# Reading a nanobody interface, replacement by replacement

An aspartate on a short helix sits amid the site we are exploring, ringed by small hydrophobic patches and polar loops. It belongs to a pyocin knob domain-containing protein from Collinsella stercoris, and our binder is a nanobody. Every structure and outcome here is a computer's prediction of the interface, with no laboratory measurement behind it.

Target (possibly one domain of the protein): MKANEQKISLNDLTKTGLYTAFSPDNAPSEVKGSWVTVINIVLAGNVNFRSQILWSNNAAYGAYLRNCSSGSWSEWMRL

Starting nanobody: QVQLVESGGGSVQAGGSLRLSCAASGRTDDIPLMAWFRQAPGKERENVAVISFSGYRTYYAESVKGRFTISRDNAKNTVYLQMNSLKPEDTAVYYCAANTDGFYITTDASDYPYWGQGTQVTVSS

Here is the predicted structure of the unmutated complex.
Amino acid sequence: MKANEQKISLNDLTKTGLYTAFSPDNAPSEVKGSWVTVINIVLAGNVNFRSQILWSNNAAYGAYLRNCSSGSWSEWMRL
Amino acid sequence: QVQLVESGGGSVQAGGSLRLSCAASGRTDDIPLMAWFRQAPGKERENVAVISFSGYRTYYAESVKGRFTISRDNAKNTVYLQMNSLKPEDTAVYYCAANTDGFYITTDASDYPYWGQGTQVTVSS
Repeated sequence: MKANEQKISLNDLTKTGLYTAFSPDNAPSEVKGSWVTVINIVLAGNVNFRSQILWSNNAAYGAYLRNCSSGSWSEWMRL
Repeated sequence: QVQLVESGGGSVQAGGSLRLSCAASGRTDDIPLMAWFRQAPGKERENVAVISFSGYRTYYAESVKGRFTISRDNAKNTVYLQMNSLKPEDTAVYYCAANTDGFYITTDASDYPYWGQGTQVTVSS
């Protein structure tokens, strides 16, 4: 299985960084089928506390925010 | 910086079940990929299953699909392999492996820097 052809899940991002992905799993349903940019932030080195900001290359959609607190993700909030 | 210790191996009759565990220690709170590999006598080590950090992405070798289930409990830093409907050809040493840097599923052993010492599974007819 070639890694560069795989769909990813945004729930699997464990390191702070900037990611780009095509139609990743666990993204807002509105951006399905588009390329997205994701900022993933791991708070205080603890993977159970993460924040994600996401936007699509399709200008019709805005930006979205969600947070992981104690291992549980909030819903996506449109900004 | 990650140590892996497998357990749960043993001998079982064909059609039986075993559950393998792999306890991770060291810097374990963000291991992106955990996997099981196996090596039968005279054969190359082969991937059995892979699981992503959240468990949302999994992979199974075709020879074990529908019979084996990989899972992980991040609170216990432990990955499991539930092996059902065991066959003599499943006899092998089973190895737990970890990749700390990737976020794509990979079945290539060279992508896994951390390995346990292995646990023997023997399935008799």

Numbering is sequential along each chain, rather than by an antibody scheme. That aspartate is target D12, which initially hydrogen-bonds with S52 and S54 in the nanobody's CDR2 loop. CDR1 reaches target K15, while CDR3 lies against the target's N-terminal stretch and Y19.

All replacements are in the nanobody. Each variant is built on and compared with the working design, the best so far.

## 1. What do S54G and Y56R do?

In CDR2, S54 hydrogen-bonds to target D12 and rests against N11, while Y56 lies on target S9, D25 and N26.

Prediction: The modelled interaction gets much weaker, with no reliable binding pose. Glycine lacks the hydroxyl that suits D12, a plausible cause, but the two replacements cannot be separated.

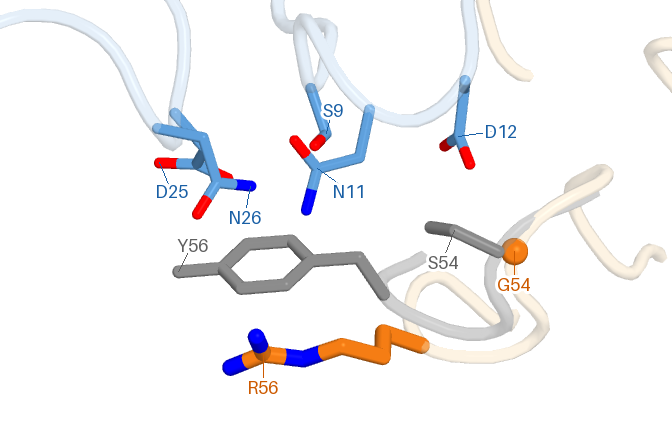
Y56R and S54G near target S9, N11, D12, D25 and N26, with old side chains gray, new ones orange and target residues blue. The close-ups each come from a single predicted structure, whose polar contacts are dashed; only those that persist from model to model count as bonds in the text.

## 2. What about P32K, D101S and Y104W?

P32 in CDR1 grazes target T14. In CDR3, D101 grazes target K15, and Y104 rests on target A3, Q6 and I8.

Prediction: The trio is expected to reduce affinity sharply, and no convincing complex forms. Added bulk or extra positive charge near K15 could be responsible.

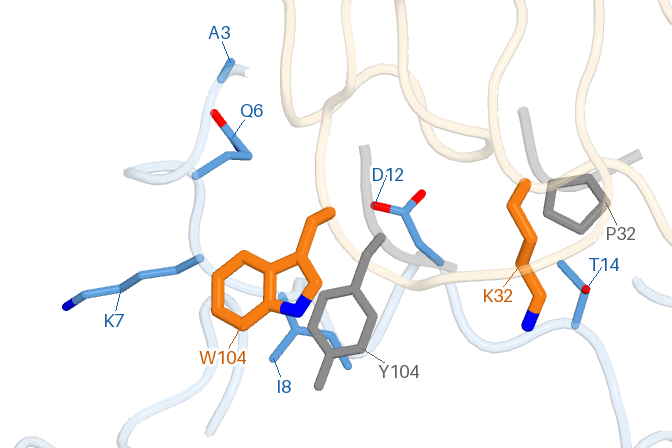
Y104W and P32K beside target A3, Q6, I8 and T14.

## 3. How do Y56E, F103Y and Y104V fare?

Three aromatics change: Y56 on target S9, D25 and N26; F103 on target I8, L13 and Y19; and Y104 on target A3, Q6 and I8.

Prediction: The modelled interaction gets stronger, and this becomes the working design. E56 hydrogen-bonds to target S9, N11 and N26, whose hydroxyl and amides suit a carboxylate. Y103 keeps the hydrophobic contacts, V104 shifts to target E5, and I105 trades its backbone bond to target Q6 for one to E5. The new polar network is an appealing explanation, though no replacement is tested alone.

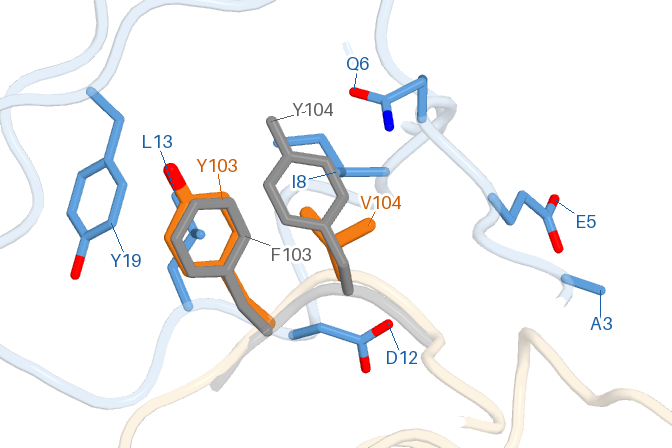
F103Y and Y104V among target A3, E5, Q6, I8, L13 and Y19.

## 4. What happens with F53W, E56W and I105L?

F53 in CDR2 covers target T14 and V47, E56 bonds to target S9, N11 and N26, and I105 in CDR3 holds target E5.

Prediction: Expected affinity falls. W53 keeps the same partners, but W56 lies on S9, D25 and N26 without the hydrogen bonds, and L105 has no lasting contact. Those losses may matter more than the larger ring at 53.

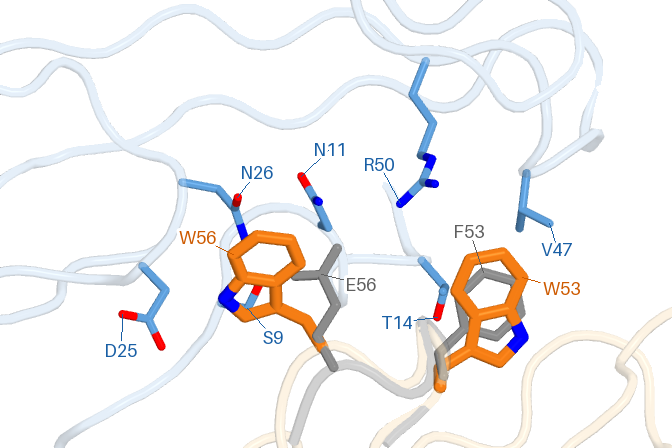
F53W and E56W near target S9, N11, T14, D25, N26 and V47.

## 5. What does F53Q do alone?

Glutamine replaces the ring that covers target T14 and V47.

Prediction: The modelled interaction weakens greatly, leaving no dependable pose. The methyl groups of threonine and valine probably need a nonpolar partner, which an amide supplies poorly.

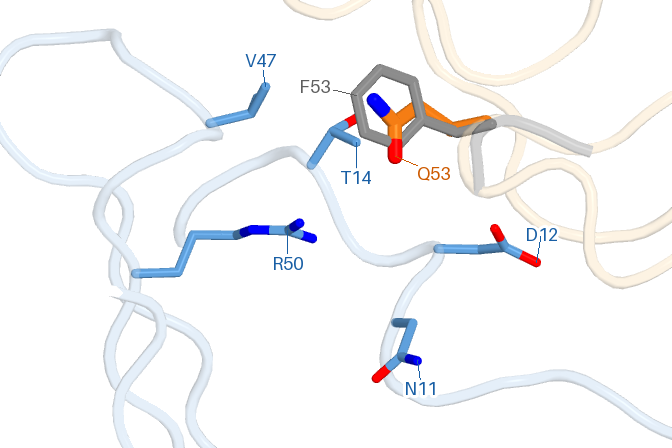
F53Q beside target D12, T14 and V47.

## 6. How about D30S, F53R and E56G?

D30 in CDR1 forms a salt bridge with target K15. F53 sits on target T14 and V47, and E56 bonds to target S9, N11 and N26.

Prediction: A large drop in affinity is expected, and the placement becomes uncertain. The variant removes an ion pair, a hydrophobic contact and a polar network together, so the blame cannot be divided.

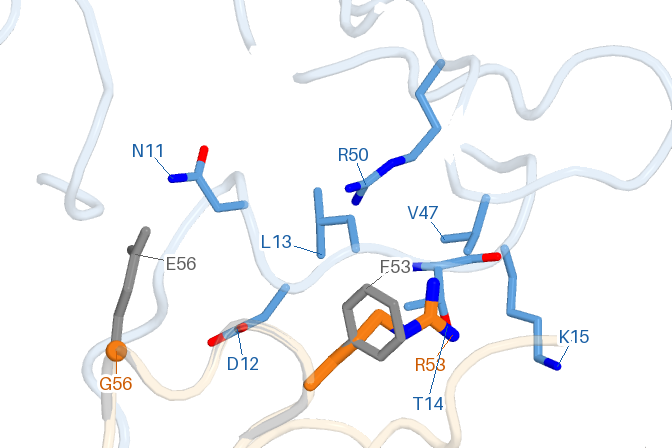
F53R and E56G, overlaid on the earlier pose, near target N11, T14 and V47.

## 7. What is the effect of T100D?

T100 in CDR3 only brushes target K15.

Prediction: Modelled binding is about the same, so T100 stays. D100 also just brushes K15, apparently too loosely to profit from the opposite charge.

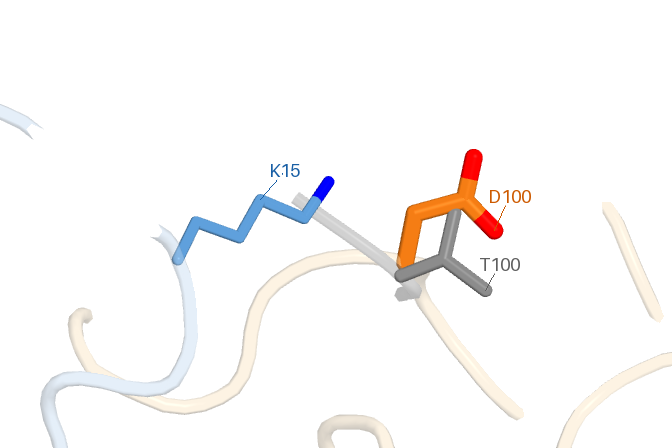
T100D next to target K15.

## 8. Where does Y103G lead?

Y103 nestles against target I8, L13 and Y19, and glycine removes its side chain.

Prediction: The modelled interaction gets weaker. G103 merely grazes target D12. Nanobody Y59 and T107 pick up contacts with target M1, but these seem a poor substitute for covering the hydrophobic patch.

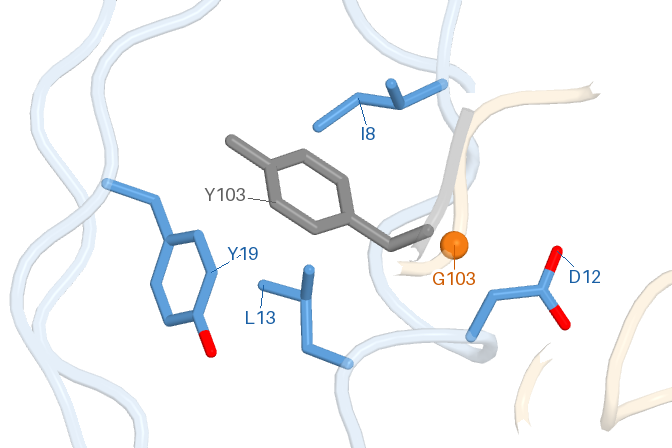
Y103G facing target I8, D12, L13 and Y19.

## 9. What follows from S54Y?

S54 lies against target N11 and bonds to D12 through both backbone and side chain.

Prediction: This is expected to reduce affinity severely, and no pose is trustworthy. Tyrosine holds its hydroxyl much farther out, and glycine in variant 1 had none. Both results fit a need for a short hydrogen-bond donor.

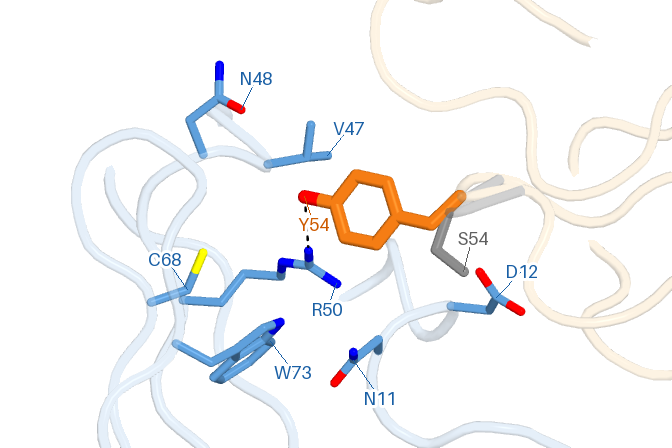
S54Y near target N11, D12, V47 and R50.

## 10. What does P32S change?

P32 in CDR1 makes only glancing contact with target T14.

Prediction: The replacement is expected to enhance affinity and joins the working design. S32 still barely reaches T14, but Y103 adds contact with target D12, and V104 moves from target E5 to A3 and Q6. Removing proline may let the loops settle differently, since the local contact explains little.

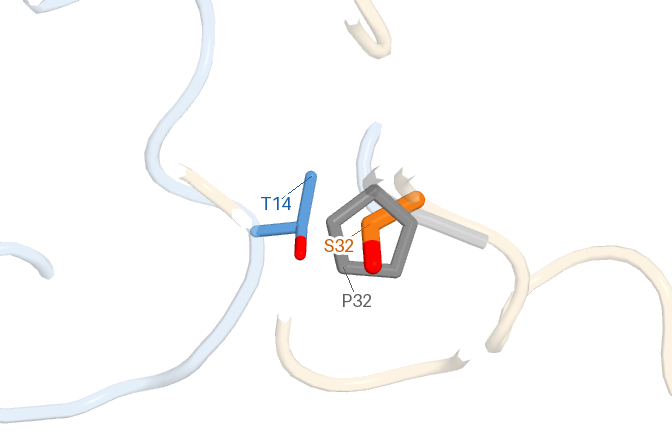
P32S beside target T14.

## 11. How do D30K and Y103F play out?

D30 pairs with target K15, while Y103 touches target I8, D12, L13 and Y19.

Prediction: The modelled interaction gets far weaker. F103 keeps all those partners, whereas K30 has no stable contact. Turning a salt bridge into facing positive charges is the likelier cause, although the missing hydroxyl could contribute.

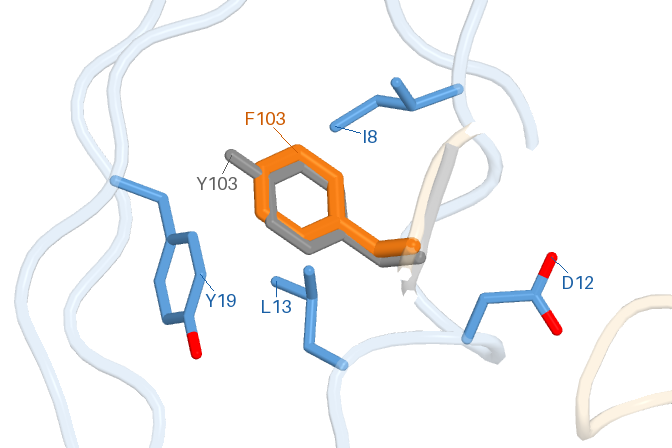
Y103F against target I8, D12, L13 and Y19.

## 12. What comes of T100W, Y103V and I105Y?

Within CDR3, T100 skims target T14 and K15, Y103 covers the patch around target L13, and I105's backbone bonds to target Q6.

Prediction: Expected affinity drops steeply. W100 leans on K15 and Y105 on target A3, but V103 loses steady contact and V104 leaves A3 and Q6. Valine may be too short for the patch, and new rings elsewhere do not compensate.

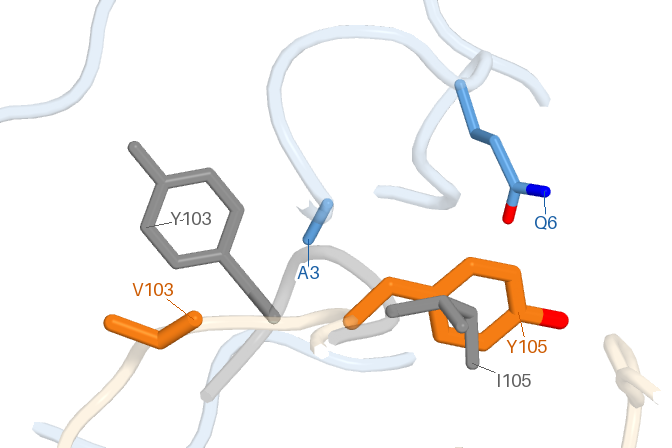
Y103V and I105Y near target A3 and Q6, with the old binder overlaid on the new pose.

## 13. What does F53P do?

Besides covering target T14 and V47, F53 now forms a backbone hydrogen bond to target D12.

Prediction: The modelled interaction weakens. P53 touches D12 and T14 but loses V47 and the hydrogen bond. Proline has no backbone NH to donate, and its small nonpolar ring probably replaces phenylalanine only in part.

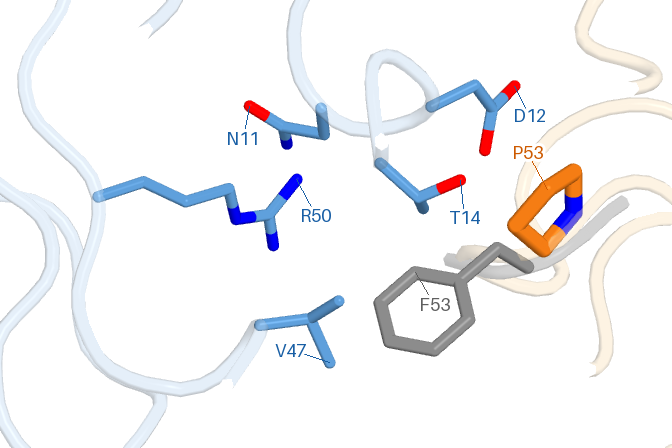
F53P near target D12, T14 and V47.

## 14. What about A109P?

A109 in CDR3 makes no persistent contact with the target.

Prediction: Expected affinity is essentially unchanged, and A109 stays. P109 also remains clear of the target, which probably explains the tolerance, although V104 loses contact with target A3.

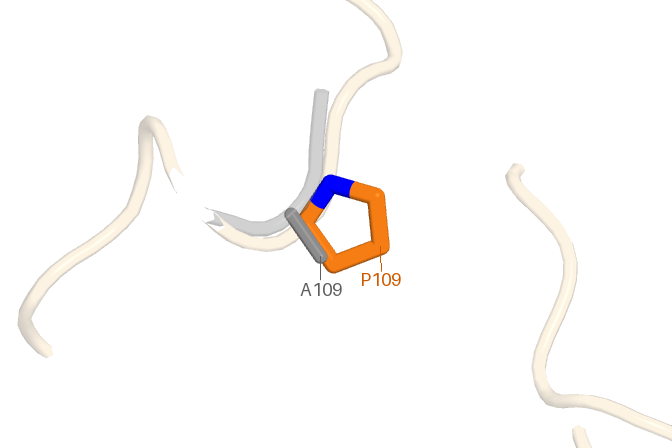
A109P, with no target residue close enough to draw.

## 15. How do S32T, Y103D and I105R fare?

S32 grazes target T14, Y103 lies on target I8, D12, L13 and Y19, and I105's backbone bonds to target Q6.

Prediction: The modelled interaction becomes much weaker. T32 rests on T14, but D103 disengages, R105 only skims target A3 and E5, and V104 loses its contacts. A carboxylate seems ill-suited to a greasy patch beside acidic D12, though the other replacements may contribute.

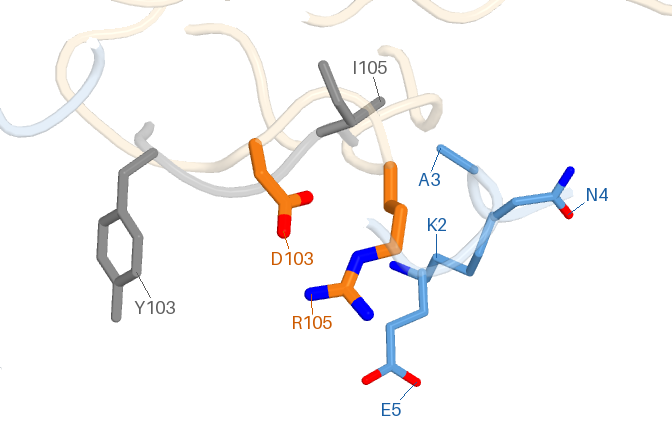
Y103D and I105R near target A3 and E5, with the old binder overlaid on the new pose.

## 16. What happens when F53P meets Y103I?

F53 contacts target D12, T14 and V47, while Y103 contacts target I8, D12, L13 and Y19.

Prediction: The pair is expected to reduce affinity greatly. P53 behaves as before, I103 keeps the hydrophobic partners but not D12, and V104 leaves target A3 and Q6. F53P alone cost less, suggesting that isoleucine cannot stand in for the ring at 103.

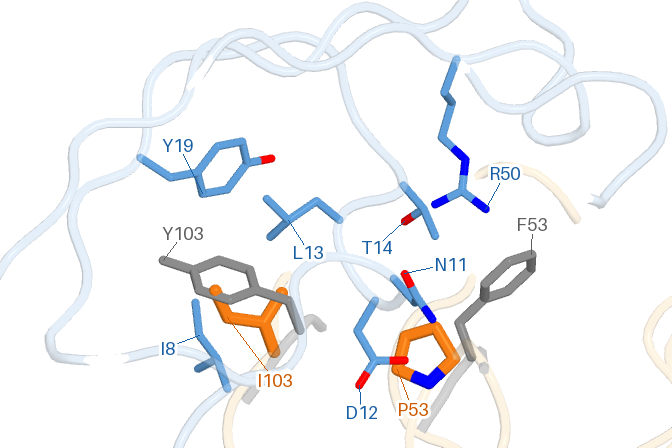
Y103I and F53P around target I8, D12, L13, T14 and Y19.

## 17. What is the effect of G55K?

G55 in CDR2 lightly touches target D12.

Prediction: Modelled binding is far weaker, with no credible pose. Lysine might seem a natural partner for D12, but this turn may need glycine's small size or backbone freedom.

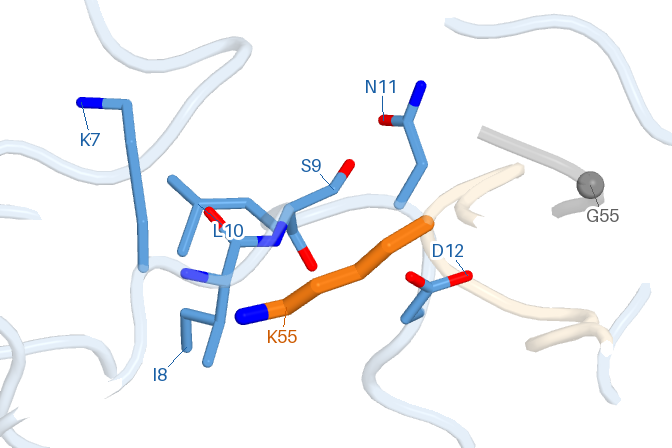
G55K, overlaid on the earlier pose, near target S9, N11 and D12.

## 18. What do F53P and T100D do together?

F53 engages target D12, T14 and V47, and T100 skims target T14 and K15.

Prediction: The modelled interaction gets weaker, as with F53P alone. D100 gains a backbone hydrogen bond to K15, which apparently cannot offset P53's loss of V47 and the bond to D12.

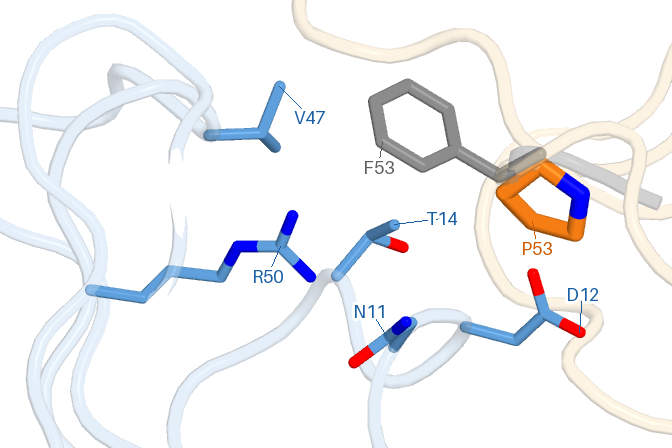
F53P beside target N11, D12, T14 and V47.

## 19. And R57K with T100D?

R57 in CDR2 bonds to the backbone of target K7, rests on K7 and I8, and forms a salt bridge with target D25. T100 skims target T14 and K15.

Prediction: The pair is expected to enhance affinity and is kept. K57 preserves the hydrogen bond, salt bridge and I8 contact. D100 makes a backbone bond to K15, and I105 now nestles against target Q6. T100D was neutral in an earlier design and R57K is never tested alone, so the credit stays with the pair.

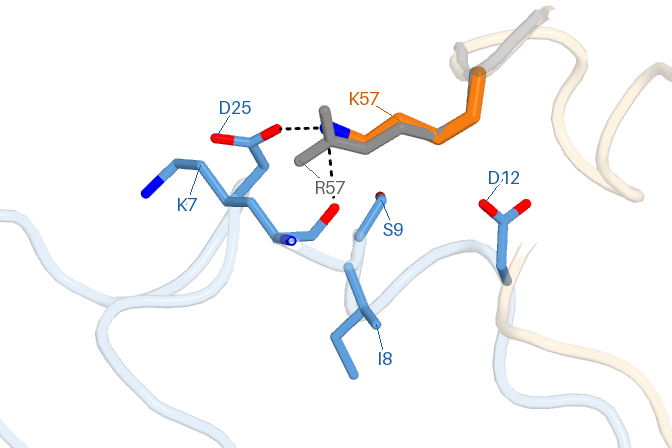
R57K near target K7, I8 and D25.

## What this target wants

The best design carries P32S, Y56E, R57K, T100D, F103Y and Y104V. Its interface is confidently modelled, and its predicted binding is far stronger than at the start.

Final nanobody: QVQLVESGGGSVQAGGSLRLSCAASGRTDDISLMAWFRQAPGKERENVAVISFSGEKTYYAESVKGRFTISRDNAKNTVYLQMNSLKPEDTAVYYCAANDDGYVITTDASDYPYWGQGTQVTVSS

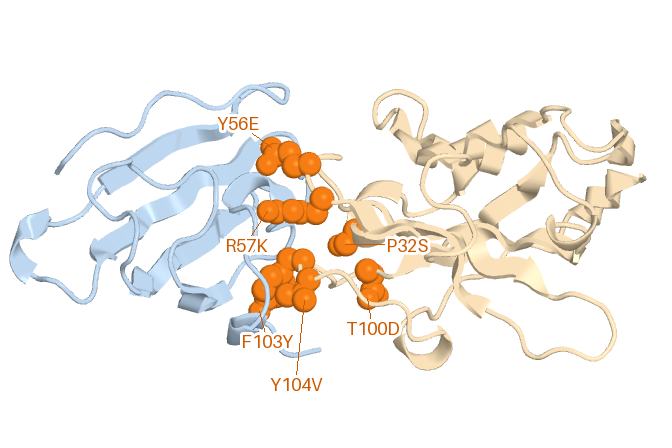
The final complex, target pale blue and binder pale orange, with side chains that differ from the start as orange spheres.

The predictions favor a compact CDR2 around target D12, with serines at 52 and 54 for hydrogen bonding and glycine at 55. They also favor two aromatic anchors: F53 on target T14 and V47, and Y103 on target I8, L13 and Y19.

Around this core, the preferred design matches polar partners. D30 pairs with target K15, D100 bonds to it through the backbone, E56 reaches target S9, N11 and N26, and K57 pairs with target D25. Small S32 ends up bonding to target T14, while aliphatic V104 and I105 lie along target Q6. Support for the choices at 56, 57, 100 and 104 comes from combined replacements.

The predictions argue against bulk at 54 or 55, a polar side chain or proline at 53, losing the ring at 103 and, less certainly, positive charge at 30.